# Fitting a minibinder to a phage connector protein

How do you cover a greasy surface that has charged groups scattered through it? Burying hydrocarbon is favorable, but stripping water from a charge is costly unless a partner takes its place. That is the problem on this largely helical face of a phage gp6-like head-tail connector protein from Rhizobiaceae.

Our target sequence: MDQTRRFDDLDGGEAAGTARLNLEARMTVLEIVSITSLAMALDTSENANVDHAKGIASLILDTVHHRCRELGMTDEGSQSAHRYADELLSTALLSLYPNG

Our starting binder, 88 residues long: SQERRKRLLRDIINHLKKILKYLKKIEKKAKNGDYADEARKLIDELRSTIEELKAAAGSDDDDDDEVLAKVDELLSKILAFVFKVKAQ

A model of the two together, with the target as the first chain:
């Protein structure tokens, strides 16, 4: 099913295409977050500081980028996914480390 | 299309269910009552959001903005929590 499918709109609307790109971006980022959460549950490393959290966030962003390429997403779709992931991670880091 | 939209929403639901399973493991293993309480709160919010997404996926009304905004906000809270737990 997925091997021949493109991430584009089948109904031809540019506005619909924008909404569908945001949904695909969310789907892609959620895939990576769900996998990363399992990996973090299995990881016994204990060094807890903002630098470690930023390192994990950078890993998530790199993994999102790689996954977007695997899925054959357009540059616009990939940038949307990266921007979404960056916003999620930045919000989480600010919530946890408000003073840096 | 509606078929593609509904498929993407179902995929999002499945990924959220995986995150839900992780939060349940944190809740069970937490020796700190504050972490267990926080995990339980996030689990409840995530279950509620998953039910809203299931309703959206069952509807041909493709105005998903409100439920997706809830997903976005909840994911940031969950990520912050996960980072905090790893800091243990």
């Amino acid at each position: 099913m997925d091997q021949t499918r493109r991430f584009d709109d089948l109904d031809g609307g540019e506005a619909a295409g924008t909404a569908r790109l945001n949904l695909e971006a969310r789907m892609t980022v959620l895939e990576i977050v769900s996998i990363t959460s399992l990996a973090m549950a299995l990881d016994t490393s204990e060094n807890a500081n903002v630098d470690h959290a930023k390192g994990i966030a950078s890993l998530i962003l790199d993994t999102v980028h790689h996954r977007c390429r695997e899925l054959g997403m357009t540059d616009e779709g990939s940038q949307s996914a990266h921007r979404y992931a960056d916003e999620l991670l930045s919000t989480a880091l600010l919530s946890l480390y408000p003073n840096g | 299309s509606q078929e593609r939209r509904k498929r993407l929403l179902r995929d999002i639901i499945n990924h959220l269910k995986k995150i839900l399973k992780y939060l349940k493991k944190i809740e069970k293993k937490a020796k700190n009552g504050d972490y267990a309480d926080e995990a339980r709160k996030l689990i409840d919010e995530l279950r509620s959001t998953i039910e809203e997404l299931k309703a959206a996926a069952g509807s041909d009304d493709d105005d998903d903005d409100e439920v997706l905004a809830k997903v976005d906000e909840l994911l940031s809270k969950i990520l912050a929590f996960v980072f905090k737990v790893k800091a243990q």

Every structure and outcome here comes from computation, with nothing measured. The binder meets the target through its first and third helices. Each candidate mutates the best binder so far, the template, and is compared with it.

## 1. Positions 5, 68, 71 and 80

We begin with p.Arg5Gln, p.Leu68Val, p.Val71Ile and p.Ala80Leu. Leu68 rests against target Leu23 and Arg26, and Ala80 against target Ala92; the other two only graze the target. The combination is predicted to be deleterious. The model cannot place it reliably, so we have no new contacts to assign blame with.

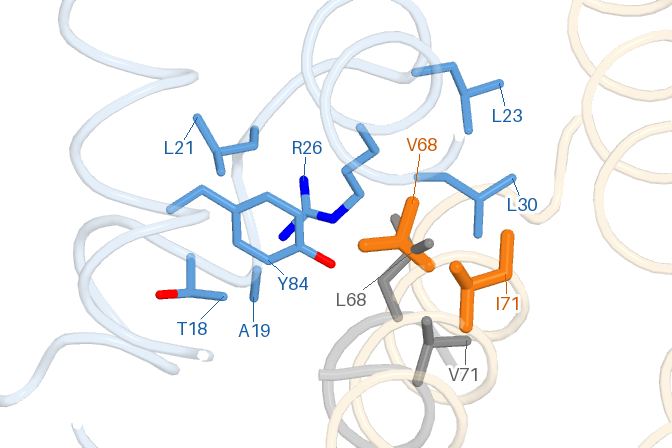
Mutations p.Leu68Val and p.Val71Ile near target Leu23, Arg26 and Leu30, with old side chains gray, new ones orange and target residues blue. These views use one predicted model apiece and draw its polar contacts as dashes; the description keeps to bonds found in a majority of the models.

## 2. Positions 5, 12, 71 and 79

Next come p.Arg5Glu, p.Ile12Val, p.Val71Asn and p.Leu79Val. Ile12 touches target Met27 and Leu30, while Leu79 meets target Leu88 and Leu89. By the model, this candidate is far less likely to bind. Its placement is uncertain, though shortening two hydrophobic contact residues could leave gaps.

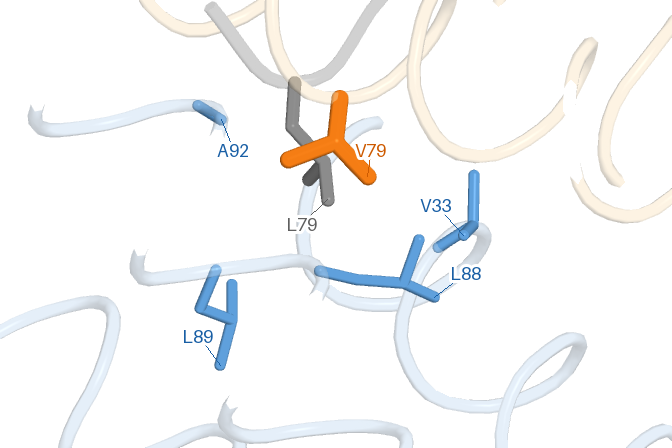
Mutation p.Leu79Val beside target Leu88 and Leu89.

## 3. Positions 16, 75, 84 and 86

Now take p.Leu16Ala, p.Leu75Phe, p.Lys84Leu and p.Lys86Asp. Both leucines contact target Leu30, Lys84 lies against target Leu96, and Lys86 hydrogen-bonds to the target backbone at Met40 and Asp43. The set is predicted to be strongly deleterious, with no dependable pose. One suspect is Asp86, which cannot donate hydrogen bonds to backbone carbonyls as lysine can.

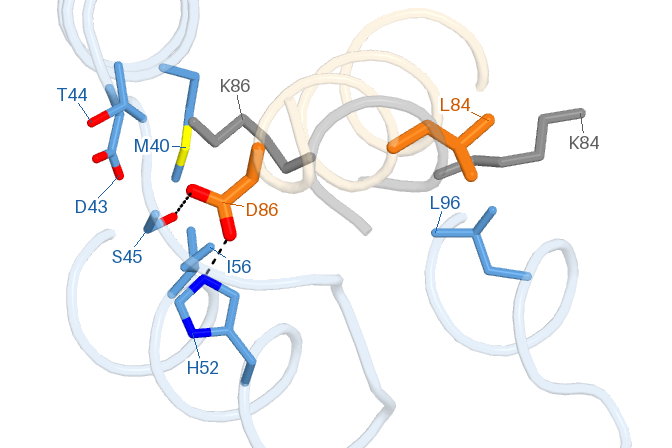
Mutations p.Lys86Asp and p.Lys84Leu with target Met40, Asp43 and Leu96.

## 4. Position 80

Here p.Ala80Leu stands alone, replacing the methyl group that faces target Ala92. It is predicted to be deleterious, and no clear complex emerges. Leucine probably needs more room than these helices leave, which may also have hurt the first candidate.

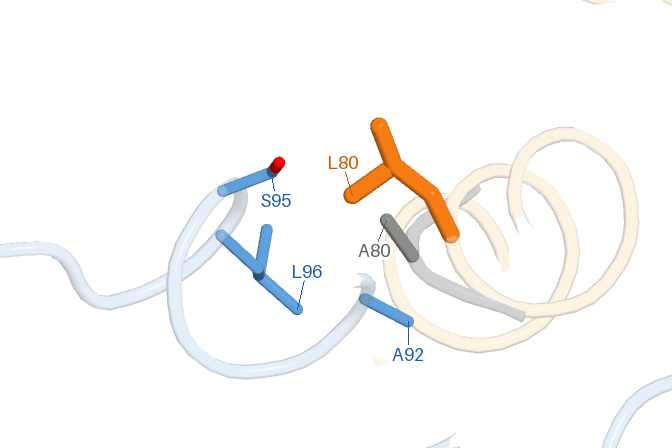
Mutation p.Ala80Leu opposite target Ala92, Ser95 and Leu96.

## 5. Positions 71, 83 and 88

This candidate combines p.Val71Phe, p.Phe83Lys and p.Gln88Met. Val71 and Gln88 make little or no contact, but Phe83 nestles among target Ala53, Ile56, Leu89, Ala92, Leu93 and Leu96. Binding becomes much less likely, by the model. No trustworthy pose results; putting a charge into that oily pocket is a plausible cause.

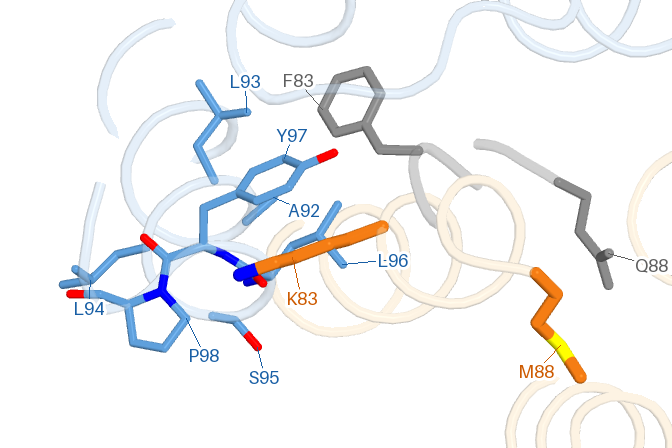
Mutations p.Phe83Lys and p.Gln88Met near target Leu93 and Leu96, overlaid on the template's pose.

## 6. Position 83

What about p.Phe83Leu, which keeps the same pocket's occupant hydrophobic? The change is predicted to be deleterious, and the binder has no settled position. With the rest of this template unchanged, leucine may fill the space less well than the ring.

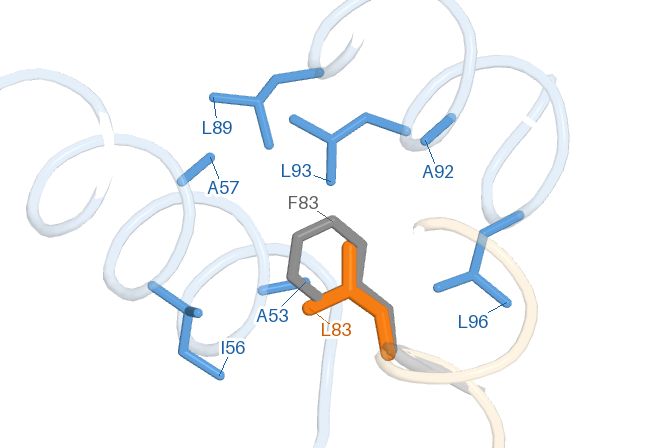
Mutation p.Phe83Leu among target Ala53, Ile56, Leu89 and Leu93.

## 7. Positions 8, 11, 76 and 88

Consider p.Leu8Gln, p.Asp11Lys, p.Ser76Val and p.Gln88Asn. Leu8 touches target Leu23 and Glu24, Asp11 brushes target Met27, and Ser76 hydrogen-bonds to the backbone of target Leu88. Together they are predicted to be beneficial, and we have a new template.

Gln8 and Lys11 both lean on target Met27, while Asn88 stays free. Val76 gives up the hydrogen bond but fits against target Leu88, Thr91 and Ala92. That nonpolar contact may help, although we cannot separate the contributions.

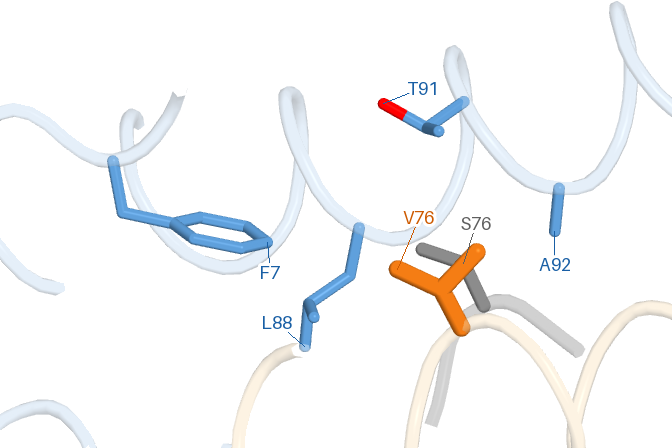
Mutation p.Ser76Val against target Leu88, Thr91 and Ala92.

## 8. Position 72

Asp72 forms a salt bridge with target Arg26, hydrogen-bonds to target Tyr84 and touches target Phe7. With p.Asp72His, the candidate is far less likely to bind, by the model. It cannot be docked convincingly, perhaps because this arrangement relies on the lost salt bridge.

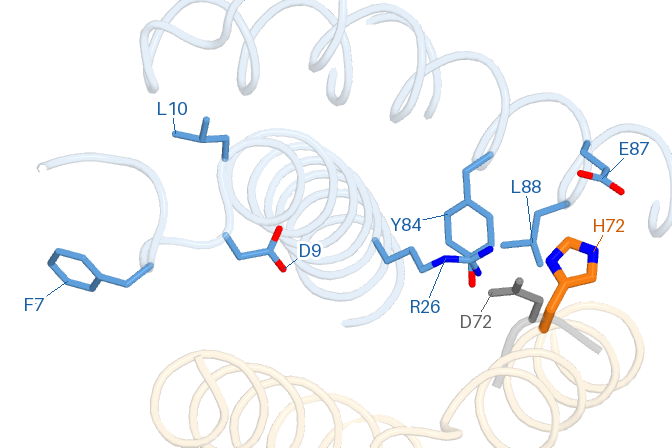
Mutation p.Asp72His near target Phe7, Arg26 and Tyr84.

## 9. Position 72 again

With p.Asp72Arg, we reverse the charge facing target Arg26. The effect is predicted to be severely deleterious, again without a reliable pose. Like histidine, arginine cannot replace the acid's pairing, and nothing else changes to compensate.

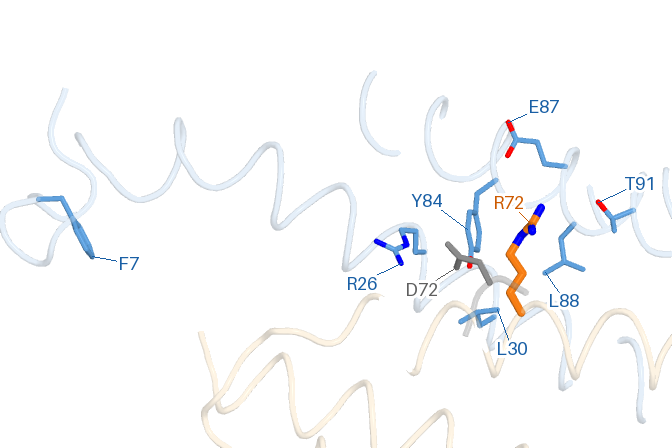
Mutation p.Asp72Arg with target Arg26, Tyr84 and Glu87.

## 10. Positions 19, 72 and 83

Now we combine p.Ile19Leu, p.Asp72Lys and p.Phe83Leu. Ile19 touches target Ser34, Asp72 pairs with target Arg26, and Phe83 occupies its hydrophobic pocket. This candidate is far more likely to bind, by the model, and becomes the template.

The binder shifts. Leu19 reaches target Ser37 and Leu38, Lys72 forms a salt bridge with target Glu87, and Leu83 meets target Met40, Ala53 and Leu96. Binder Gln8 gains a hydrogen bond to target Thr28. Recall that Leu83 alone fared worse, as did the other replacements for Asp72. The shift probably gives these positions different requirements, so the credit belongs to the combination.

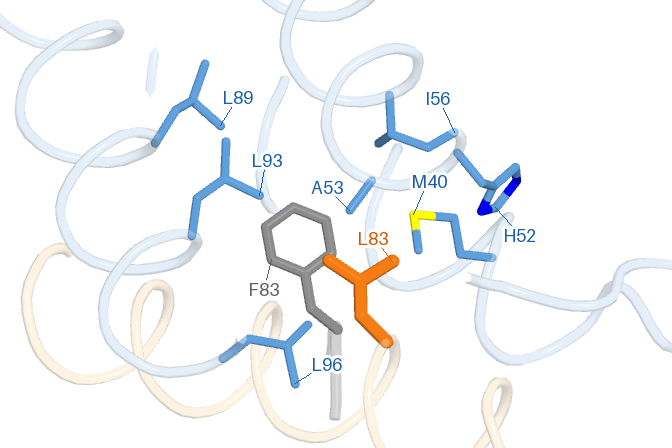
Mutation p.Phe83Leu with target Met40, Ala53 and Leu96.

## 11. Position 12

Ile12 now lies against target Leu30 and Glu31, and we try p.Ile12Met. It is predicted to be strongly deleterious. Methionine keeps those neighbors, but despite some gains elsewhere, the binder loses its Gln8 hydrogen bond and the contacts of Arg5 with target Met27 and Lys11 with target Glu31. The longer chain may nudge the first helix out of place.

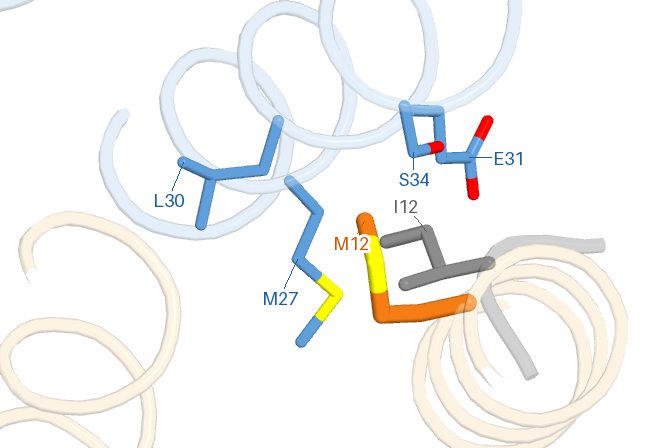
Mutation p.Ile12Met beside target Leu30 and Glu31.

## 12. Positions 58, 66, 72 and 76

Next are p.Gly58Ala and p.Glu66Gly, both away from the interface, with p.Lys72His and p.Val76Ala. Lys72 pairs with target Glu87, and Val76 covers target Leu88, Thr91 and Ala92. By the model, binding is much less likely. His72 loses Glu87 without finding another partner, and Ala76 no longer reaches Ala92. Either could matter, as could a helix-weakening glycine.

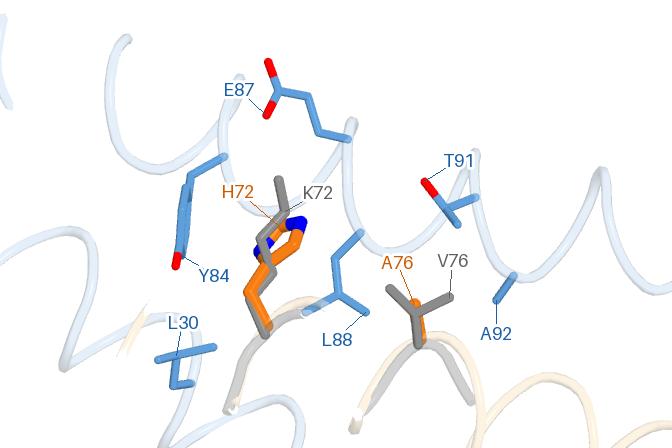
Mutations p.Lys72His and p.Val76Ala facing target Glu87, Leu88 and Ala92.

## 13. Positions 11, 83 and 87

Here we make p.Lys11Asp, p.Leu83Met and p.Ala87Met. Lys11 forms a salt bridge with target Glu31, Leu83 sits in the pocket, and Ala87 touches target Ala48. The trio is predicted to be highly deleterious and yields no credible complex. Asp11 could repel Glu31, or the methionines could crowd their neighbors.

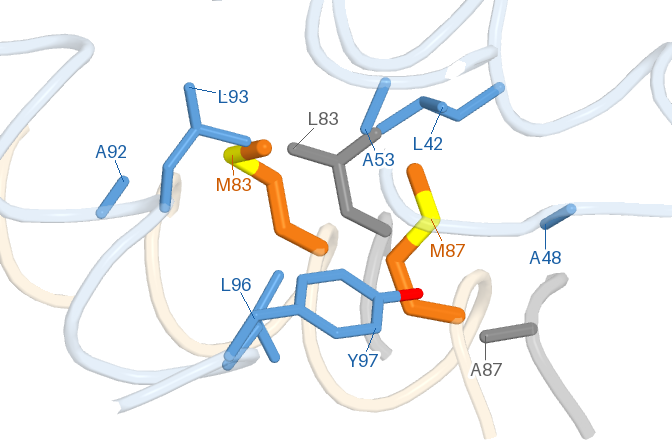
Mutations p.Leu83Met and p.Ala87Met near target Ala48, Ala53 and Leu96.

## 14. Position 79

Leu79 contacts target Met40 in this template, and p.Leu79Phe puts a ring there. The candidate is far less likely to bind, by the model. With the pose unresolved, we can only infer that phenylalanine is too bulky.

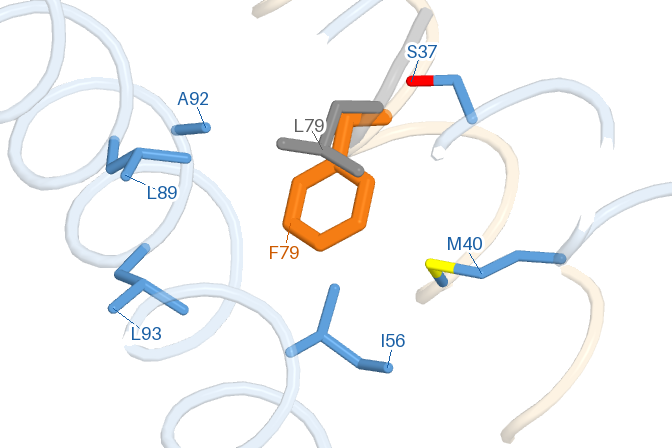
Mutation p.Leu79Phe near target Met40 and Leu89, overlaid on the template's pose.

## 15. Positions 8, 15, 65 and 82

Take p.Gln8Met, p.His15Leu, p.Asp65Ser and p.Val82Ile. Gln8 and His15 hydrogen-bond to target Thr28 and Ser34 respectively, Asp65 pairs with target Arg26, and Val82 touches target Met40 and Ala41. The result is predicted to be strongly deleterious. No firm placement is found, and the combined loss of polar pairings is a likely reason.

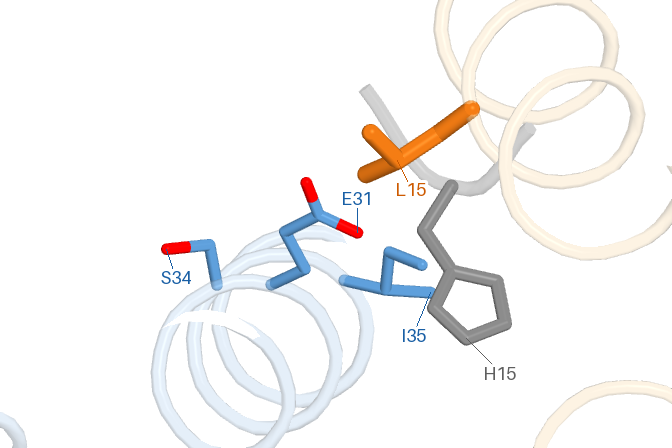
Mutation p.His15Leu beside target Glu31, Ser34 and Ile35.

## 16. Position 72 revisited

Lys72 runs along target Tyr84 and Leu88 and pairs with target Glu87. We substitute p.Lys72Phe, which is predicted to be beneficial and becomes the template. The salt bridge goes, but the ring retains those neighbors and adds target Leu30. Broader hydrophobic burial probably outweighs the lost charge pair.

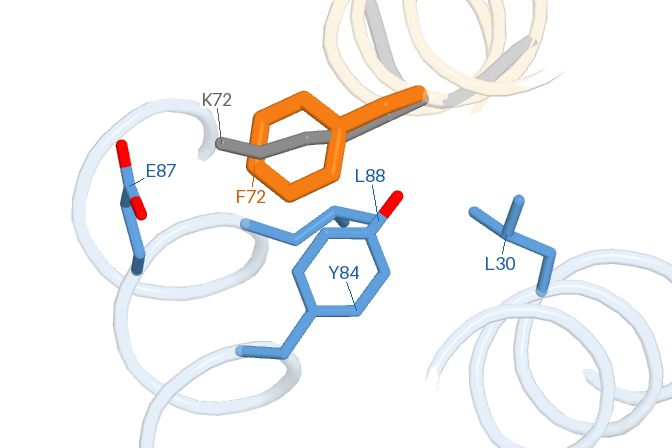
Mutation p.Lys72Phe among target Leu30, Tyr84, Glu87 and Leu88.

## 17. Position 82

Now p.Val82Ile is tested alone, beside target Met40 and Ala41. It is predicted to be neutral, so we keep valine. Isoleucine also reaches target Ser37, suggesting spare room that brings little reward when filled.

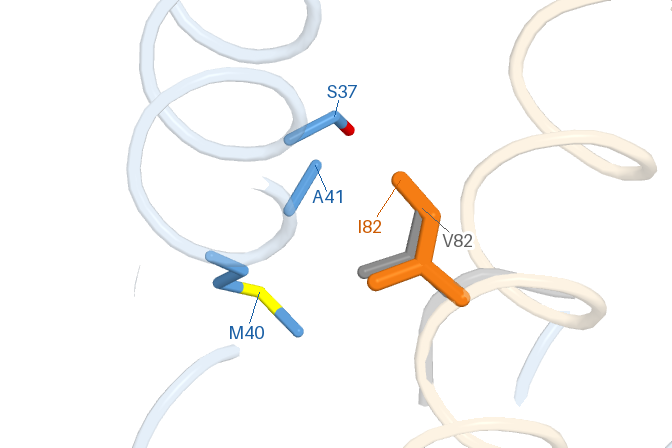
Mutation p.Val82Ile with target Ser37, Met40 and Ala41.

## 18. Position 78

Ile78 only skims target Ser37, and p.Ile78Val shortens it. By the model, the candidate is about as likely to bind as the template, which stays. Valine makes no lasting contact, so the original one probably contributes little.

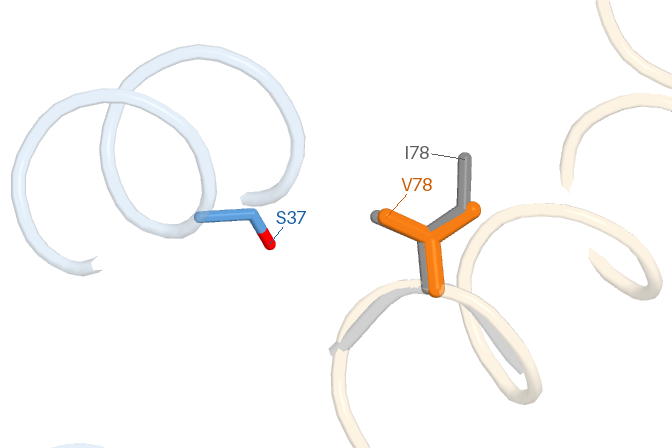
Mutation p.Ile78Val near target Ser37.

## What this target wants

The best design is candidate 16: SQERRKRQLRKIINHLKKLLKYLKKIEKKAKNGDYADEARKLIDELRSTIEELKAAAGSDDDDDDEVLAKVFELLVKILAFVLKVKAN

It carries p.Leu8Gln, p.Asp11Lys, p.Ile19Leu, p.Asp72Phe, p.Ser76Val, p.Phe83Leu and p.Gln88Asn. By the model, it is far more likely to bind than the starting design, and its interface is confidently predicted.

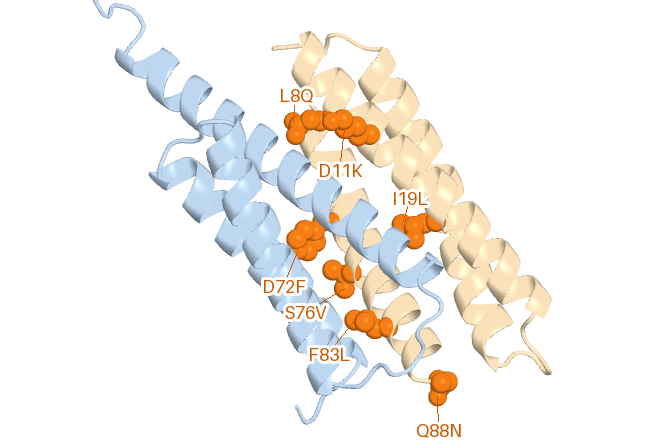
The final complex, with the target pale blue, the binder pale orange and side chains that differ from the start as orange spheres.

The predictions favor a well-fitted hydrophobic core. On the binder, that means branched Ile12 against target Leu30, aromatic Phe72 between target Leu30, Tyr84 and Leu88, compact Val76 and Ala80 against target Ala92, and Leu83 toward target Met40, Ala53 and Leu96. Binder leucines 19, 68, 75 and 79 complete the surface.

Around it, the favored design matches polar partners. Binder Arg4, Lys11 and Asp65 pair with target Glu24, Glu31 and Arg26 respectively. Binder Gln8 and His15 hydrogen-bond to target Thr28 and Ser34, and binder Lys86 to the target backbone around Met40. These pairings are supported by the structures, but none is tested alone.

The predictions argue against methionine at binder position 12, phenylalanine at 79, leucine at 80 and, less directly, a charge at 83. Small changes at 78 and 82 matter little. Finally, preferences at 72 and 83 appear to depend on how the binder sits, so a mutation disfavored alone can still belong in a favored combination.